The site on NTF2-related export protein poses a mixed chemical problem: greasy and aromatic side chains lie among arginines, lysines and small polar groups. A nanobody has to cover the nonpolar surface while finding partners for the polar atoms it takes out of water.

Target sequence: MNSDIKAKVESCARTADTFTRLYYASVDNRRHQIGRLYLDNATLSWNGNGATGRQMIESYFLELPTSNHQLNTLDAQPILDPAVANQLTYLIMAGGTVKFAHQPIRNFQQTFIVTAENDKWKVASDCYRLQEV

Starting nanobody: EVQLVESGGGLVQPGGSLRLSCAASGFDFDEYSMSWVRQAPGKGLEWVATINMIGASTDYVDSVKGRFTISRDNAKKSLYLQMNSLRAEDTAVYYCAAEDAYDLDDSDSSRYRGQGTLVTVSS

The predicted pose of the binder on its target:
């Protein structure tokens, strides 16, 4: 059990690194595809504004100004729930700065719950907050 | 650098067995579904078998079901194909491949494939 848990933590950290690199590249540079990274029934809370479902989430992001994210902090941990032991699920907490077009640079924090559905990583839950620099 | 290195190919008589291995490095092997694909002389690529990232689910092309077994060892970053009851039509170059773990249409969401190992089944 100890070696299995340690291996899961190490895999989680590597996946979080890869996922967030691809996620922010997509949001900043390939935003029309961002919906593909969400489950059909995913939820988003974007700075207090809610969207439910992949289509609504994609529409929400497409209405935002263009953005440039810089990731400064990244933490992740596996969710080790015996009831869902056959599906890898990770909590990812990201933080950094973002520049939206015609707006000042601000700090952001984003928390994801991601799961490997059919061996593809998808967001189940997403909470994004902006703060003043 | 991503590397997938196949080994274990060779010449074998019909009805014989071989075990192919694939050593992976340079990427998070345990976060990818893995496949074997093959290319017979003068033919296109044919998918042979796939195993999911945790090793709990496998799938095979009909022509090898019951004869081939795909397996993986994530601690050793290795993929295997046990091939039994080999037939002449199994003659091909066999490639190890990592399947895309992200549903994106760009080059940053990559598939990886090795250089292959030749299997020849001949009397």
């Amino acid at each position: 059990m100890n070696s299995d848990i340690k291996a899961k933590v190490e895999s989680c950290a590597r996946t979080a690194d890869t996922f967030t690199r691809l996620y922010y590249a997509s949001v900043d540079n390939r935003r029309h595809q961002i919906g593909r990274l969400y489950l059909d029934n995913a939820t988003l809370s974007w700075n207090g504004n809610g969207a439910t479902g992949r289509q609504m989430i994609e529409s929400y992001f497409l209405e935002l100004p263009t953005s440039n994210h810089q990731l400064n902090t990244l933490d992740a941990q596996p969710i080790l729930d015996p009831a869902v032991a056959n599906q890898l699920t990770y909590l990812i907490m990201a933080g950094g700065t973002v520049k939206f077009a015609h707006q000042p640079i601000r700090n952001f924090q984003q928390t994801f719950i991601v799961t490997a559905e059919n061996d593809k990583w998808k967001v189940a839950s997403d909470c994004y907050r902006l703060q003043e620099v | 650098e991503v590397q997938l290195v196949e080994s274990g190919g060779g010449l074998v008589q019909p009805g014989g067995s071989l075990r192919l291995s694939c050593a992976a490095s340079g990427f998070d092997f345990d976060e990818y579904s893995m496949s074997w694909v093959r290319q017979a002389p003068g033919k296109g690529l044919e998918w042979v078998a796939t195993i999911n990232m945790i090793g709990a689910s496998t799938d095979y092309v009909d022509s090898v079901k019951g004869r081939f077994t795909i397996s993986r060892d994530n601690a050793k970053k290795s993929l295997y194909l046990q091939m039994n009851s080999l037939r002449a039509e199994d003659t091909a170059v066999y490639y190890c491949a990592a399947e895309d773990a992200y549903d994106l249409d760009d080059s940053d969401s990559s598939r990886y494939r090795g250089q292959g190992t030749l299997v020849t089944v001949s009397s």

All structures and outcomes here are computed predictions of the interface, not measurements. Numbering is sequential along each chain and follows no antibody scheme.

At the start, the binder's CDR1 lies against target R14 and T15, CDR2 meets target A116 and D119, and CDR3 spans a hydrophobic patch and its basic rim. Every edit is to the binder, and each variant is built on and compared with the reference, the best design so far.

## E31->K + L104->Y

Checked in silico, E31->K + L104->Y looks like a large downgrade. In the reference, binder E31 hydrogen-bonds to target T15 and Y90, and binder L104 rests on target L37. The variant has no reliable pose, so the charge reversal, the bulkier ring or both could be responsible.

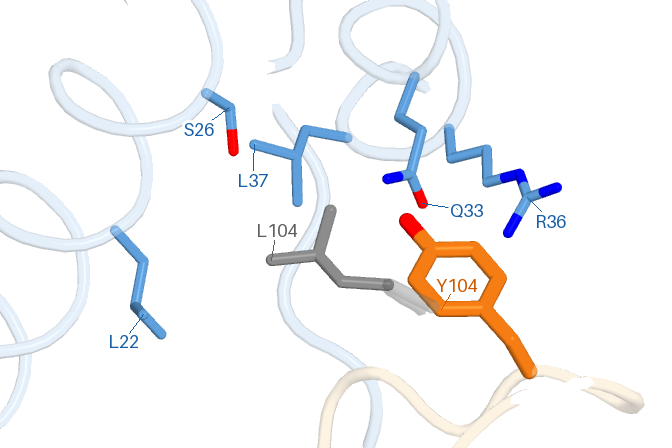
L104->Y overlaid on the reference pose near target Q33, R36 and L37, with the old side chain gray, the new one orange and target residues blue. Only one of the repeated predictions is pictured each time, with dashes for its possible hydrogen bonds; the discussion ignores those that don't recur across predictions.

## D108->A

The D108->A variant is assessed next, and its predicted binding is weaker than the reference's. Alanine cannot keep the salt bridge from this CDR3 position to target R30. That loss is the likely cost, though the variant's placement is uncertain.

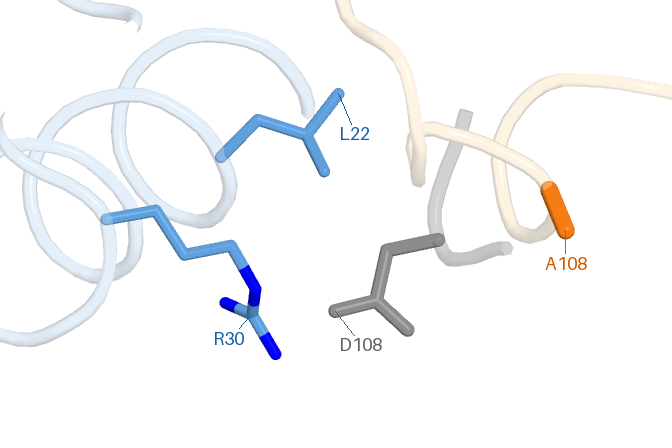
D108->A beside target L22 and R30.

## E31->N

In the modelled complex, E31->N binds more favorably than the reference. The asparagine keeps the hydrogen bonds to target T15 and Y90, adds one to the backbone of target S11, and nestles against target T15, Y90 and W121. Its own backbone also bonds to target W121.

A shorter, neutral amide seems to fit more closely, even though binder D28 trades its salt bridge with target R14 for a hydrogen bond to target T15. The edit is carried forward.

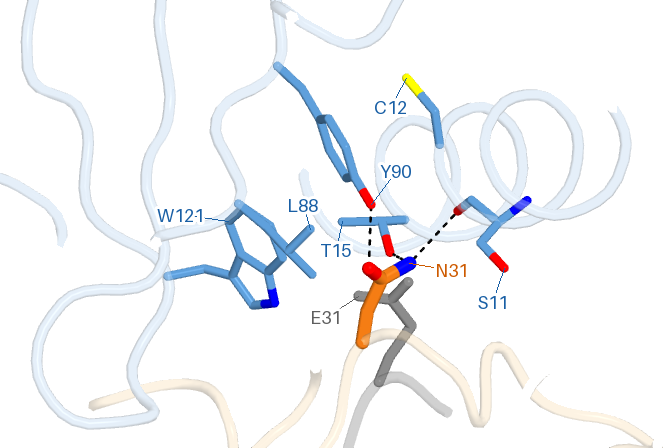
E31->N among target S11, T15, Y90 and W121.

## D103->L + L104->Y

For D103->L + L104->Y, predicted binding is much lower. Leucine removes the charge that pairs binder D103 with target K122, while tyrosine may crowd the space that binder L104 fills against target L22, Q33 and L37. No dependable pose emerges, and the two effects cannot be separated.

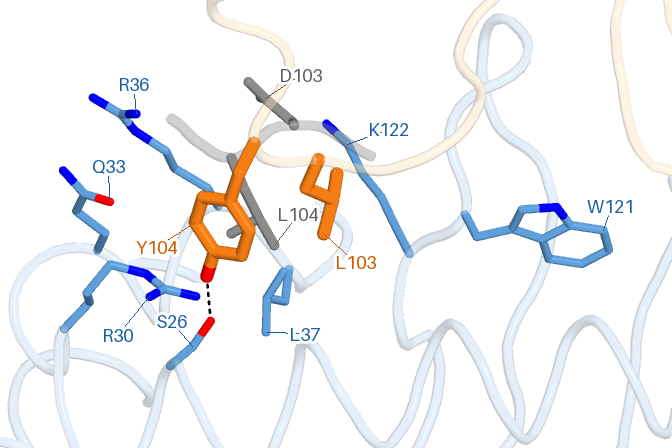
D103->L + L104->Y near target Q33, R36, L37 and K122.

## Y102->T

The predicted call on Y102->T is that it reduces binding. In CDR3, the tyrosine lies against target T18, F19, L22 and W121, whereas threonine reaches only target L37. A small side chain probably leaves this largely nonpolar patch underfilled. Binder N31 also loses its backbone bond to target W121.

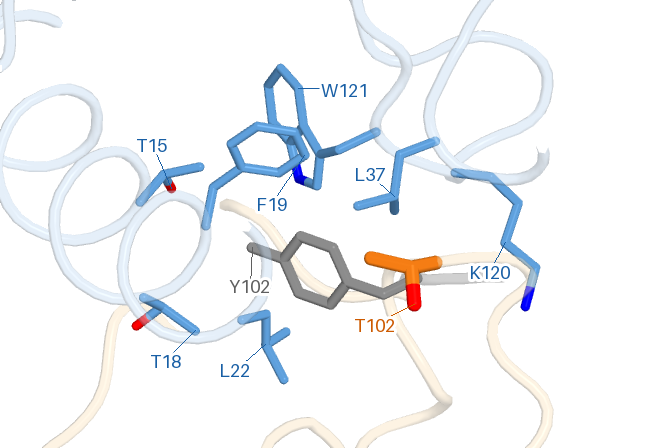
Y102->T with target T18, F19, L22, L37 and W121.

## I54->Y

In silico, I54->Y looks like a downgrade. The CDR2 isoleucine sits against target N86 and L88. Tyrosine keeps only the latter contact and adds a hydrogen bond to that residue's backbone, while binder M53 loses touch with target W121. The new bond apparently does not repay the lost packing.

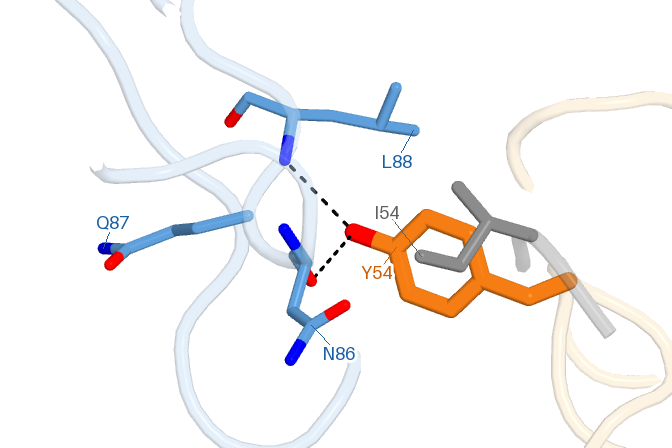
I54->Y beside target N86, Q87 and L88.

## Y102->L

With Y102->L, computed binding is far weaker than the reference's. The variant cannot be placed with confidence, but greasiness alone seems insufficient: leucine lacks the reach and flat face that tyrosine offers target F19, W121 and their neighbors.

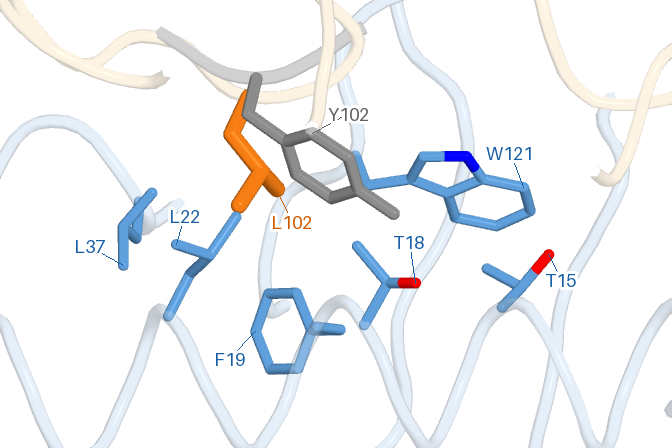
Y102->L facing target T18, F19, L22 and W121.

## N31->L

Modelled with the target, N31->L binds much less favorably than the reference. Leucine touches target S11, R14 and T15, but the asparagine's hydrogen bonds to target S11, T15, Y90 and W121 are gone, as is the bond from binder D28 to target T15. The two side chains are similar in size, which suggests that polarity matters here.

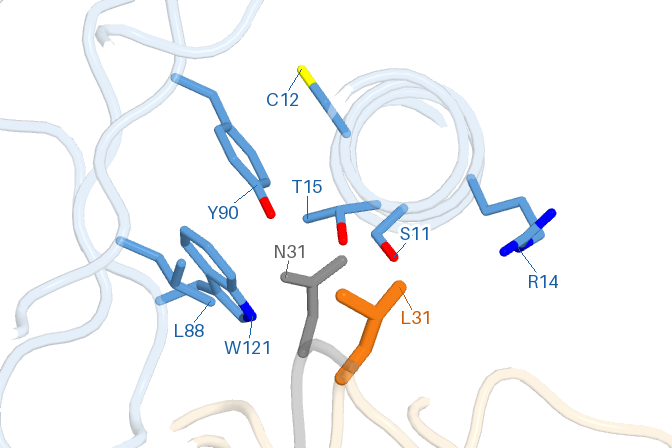
N31->L among target S11, R14, T15, Y90 and W121.

## N31->L + Y102->R

For N31->L + Y102->R, expected binding is far lower, and no trustworthy pose is found. The leucine again removes the CDR1 amide, and arginine brings a charge to the target's hydrophobic patch. Since N31->L is very costly alone, the arginine's share is unknown.

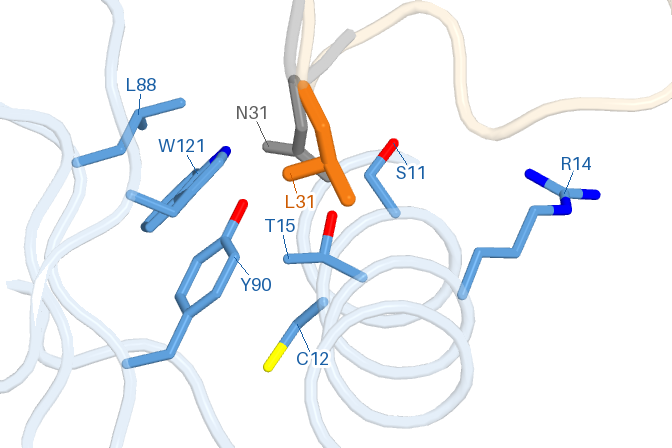
N31->L from the paired variant, overlaid on the reference pose near target T15, Y90 and W121.

## Y102->V

The prediction for Y102->V is sharply reduced binding. Valine is probably too short to span target T18, F19, L22 and W121 as the ring does. With no settled pose, the contacts do not explain why it fares worse than the similarly sized threonine.

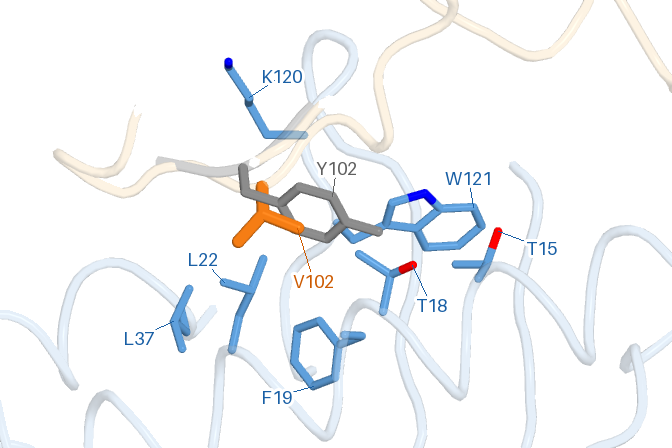
Y102->V with target T18, F19, L22 and W121.

## N31->Y

Checked computationally, N31->Y looks like a major downgrade. Tyrosine can form hydrogen bonds, but its ring may be too large for the asparagine's niche between target T15, Y90 and W121. The modelled placement is too uncertain to confirm this.

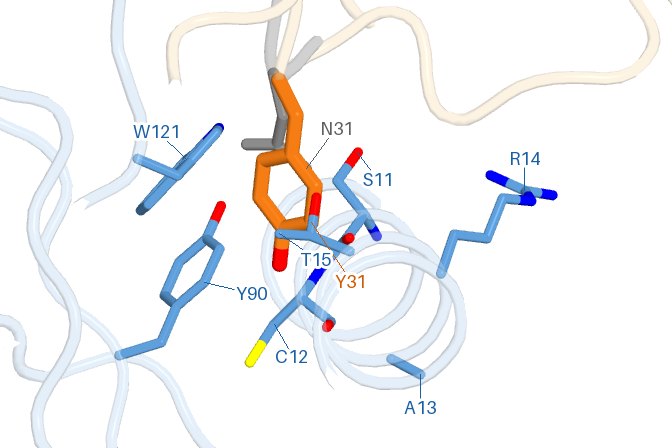
N31->Y overlaid on the reference pose near target S11, T15, Y90 and W121.

## D30->I + S109->Y

The next variant is D30->I + S109->Y, and its predicted binding is on par with the reference's. Binder position 30 exchanges a hydrogen bond to target S11 for packing against target K8. Binder position 109, previously without a steady partner, now bonds to target T18 and leans on target T18 and L22. Gains and losses may cancel, and neither edit is kept.

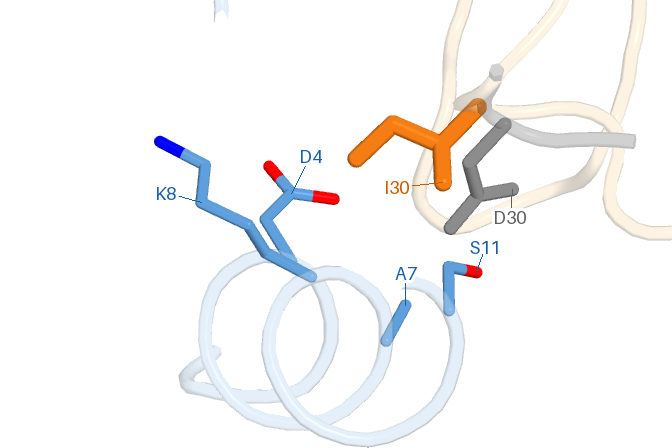
D30->I near target D4, A7, K8 and S11.

## D28->N + A56->S

In the predicted complex, D28->N + A56->S binds more favorably than the reference. Binder N28 retains the aspartate's contacts with target R14 and T15, and also touches target S11 and bonds to its backbone. Binder M53 regains a backbone bond to target D119, while binder N31 loses its bonds to target S11 and W121.

Binder position 56 has no lasting target contact before or after. The amide's ability to donate a hydrogen bond is therefore a plausible cause, but neither edit is tested alone. Both are carried forward.

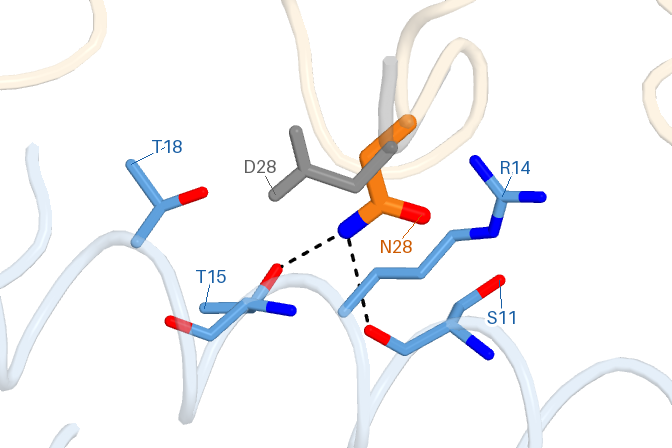
D28->N beside target S11, R14, T15 and T18.

## M53->Q

For M53->Q, computed binding is much lower. The CDR2 methionine lies among target L88, A116, D119 and W121. Glutamine has similar length, but its polar tip probably suits these mostly nonpolar surroundings poorly. The variant yields no reliable pose.

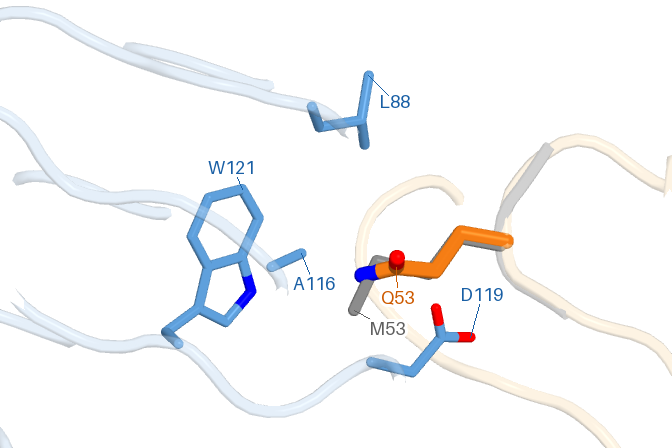
M53->Q overlaid on the reference pose among target L88, A116, D119 and W121.

## S107->M

The predicted call on S107->M is reduced binding. The CDR3 serine only grazes target L22, whereas methionine settles against target R30, and binder N31 gains a hydrogen bond to target S11. These added contacts do not account for the decline.

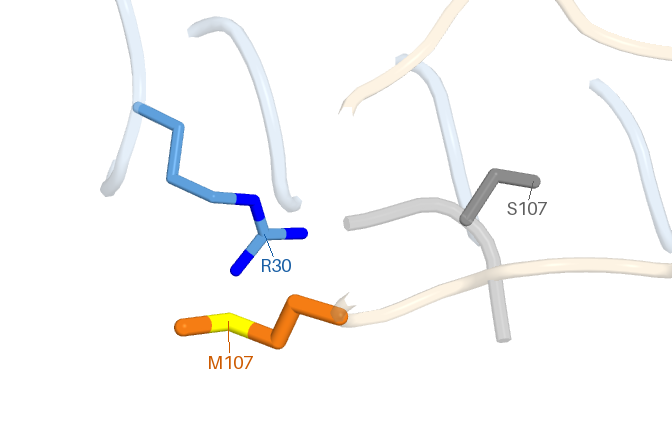
S107->M beside target R30, with the reference binder overlaid on the new pose.

## Y102->G

In silico, Y102->G looks like a severe downgrade, and the binder's position becomes uncertain. Glycine leaves no side chain to cover target T18, F19, L22 and W121, and it may also loosen CDR3.

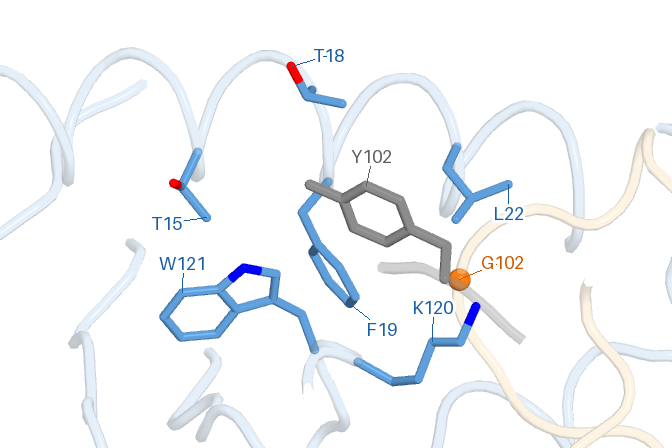
Y102->G facing target T18, F19, L22 and W121.

## A101->G

With A101->G, predicted binding is stronger than the reference's. The backbone-to-backbone hydrogen bond with target W121 persists, and the contact changes appear in CDR1. Binder N28 gains a hydrogen bond to target R14, binder D30 a salt bridge to the same arginine, and binder N31 a hydrogen bond to target W121.

Both asparagines give up their bonds to target T15, and binder N31 also its bond to target Y90. Removing the methyl may let the binder settle differently. The edit is kept.

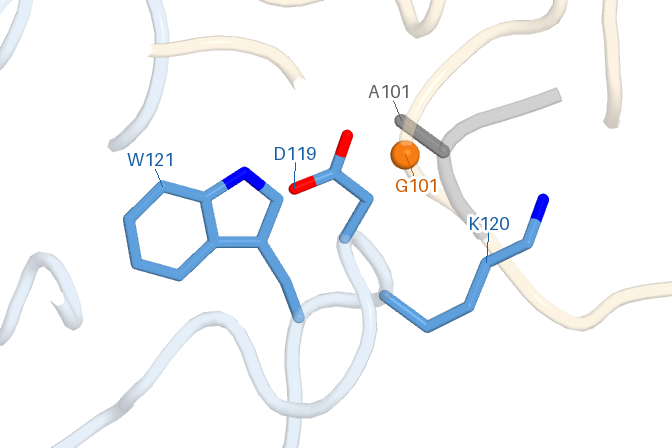
A101->G beside target D119, K120 and W121.

## What the target wants

The best design overall carries D28->N + E31->N + A56->S + A101->G and is predicted to bind far better than the start.

Final nanobody: EVQLVESGGGLVQPGGSLRLSCAASGFNFDNYSMSWVRQAPGKGLEWVATINMIGSSTDYVDSVKGRFTISRDNAKKSLYLQMNSLRAEDTAVYYCAAEDGYDLDDSDSSRYRGQGTLVTVSS

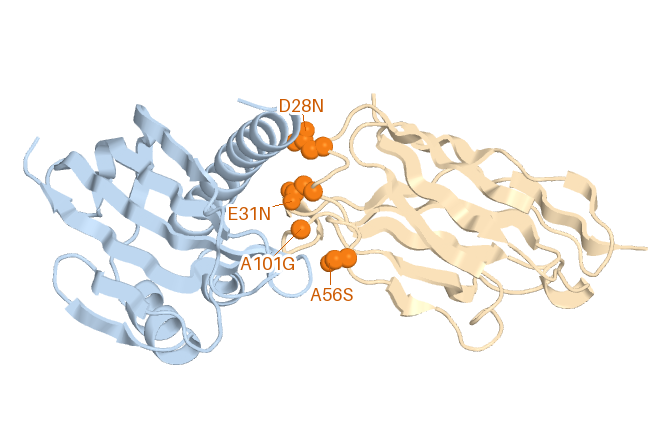
The whole final complex, with the target pale blue, the binder pale orange and side chains that differ from the start as orange spheres.

The predictions favor a CDR3 that covers the hydrophobic patch and meets its basic rim with acids. Binder Y102 lies over target T18, F19, L22 and W121, with binder L104 alongside, and glycine is preferred to alanine at binder position 101. Binder D103, D105 and D108 pair with target K122, R36 and R30 respectively, though only the last pairing is probed by a single edit.

In CDR1, they favor a compact neutral amide at position 31, and probably at 28, facing the target's helix. In CDR2, they favor nonpolar M53 and I54 against the target's loops.

They disfavor smaller, nonaromatic residues at binder position 102, greasy or bulky ones at 31, glutamine at 53, tyrosine at 54, methionine at 107 and loss of the acid at 108. Extra contacts alone do not ensure better predicted binding: each side chain has to suit its surroundings in size and polarity.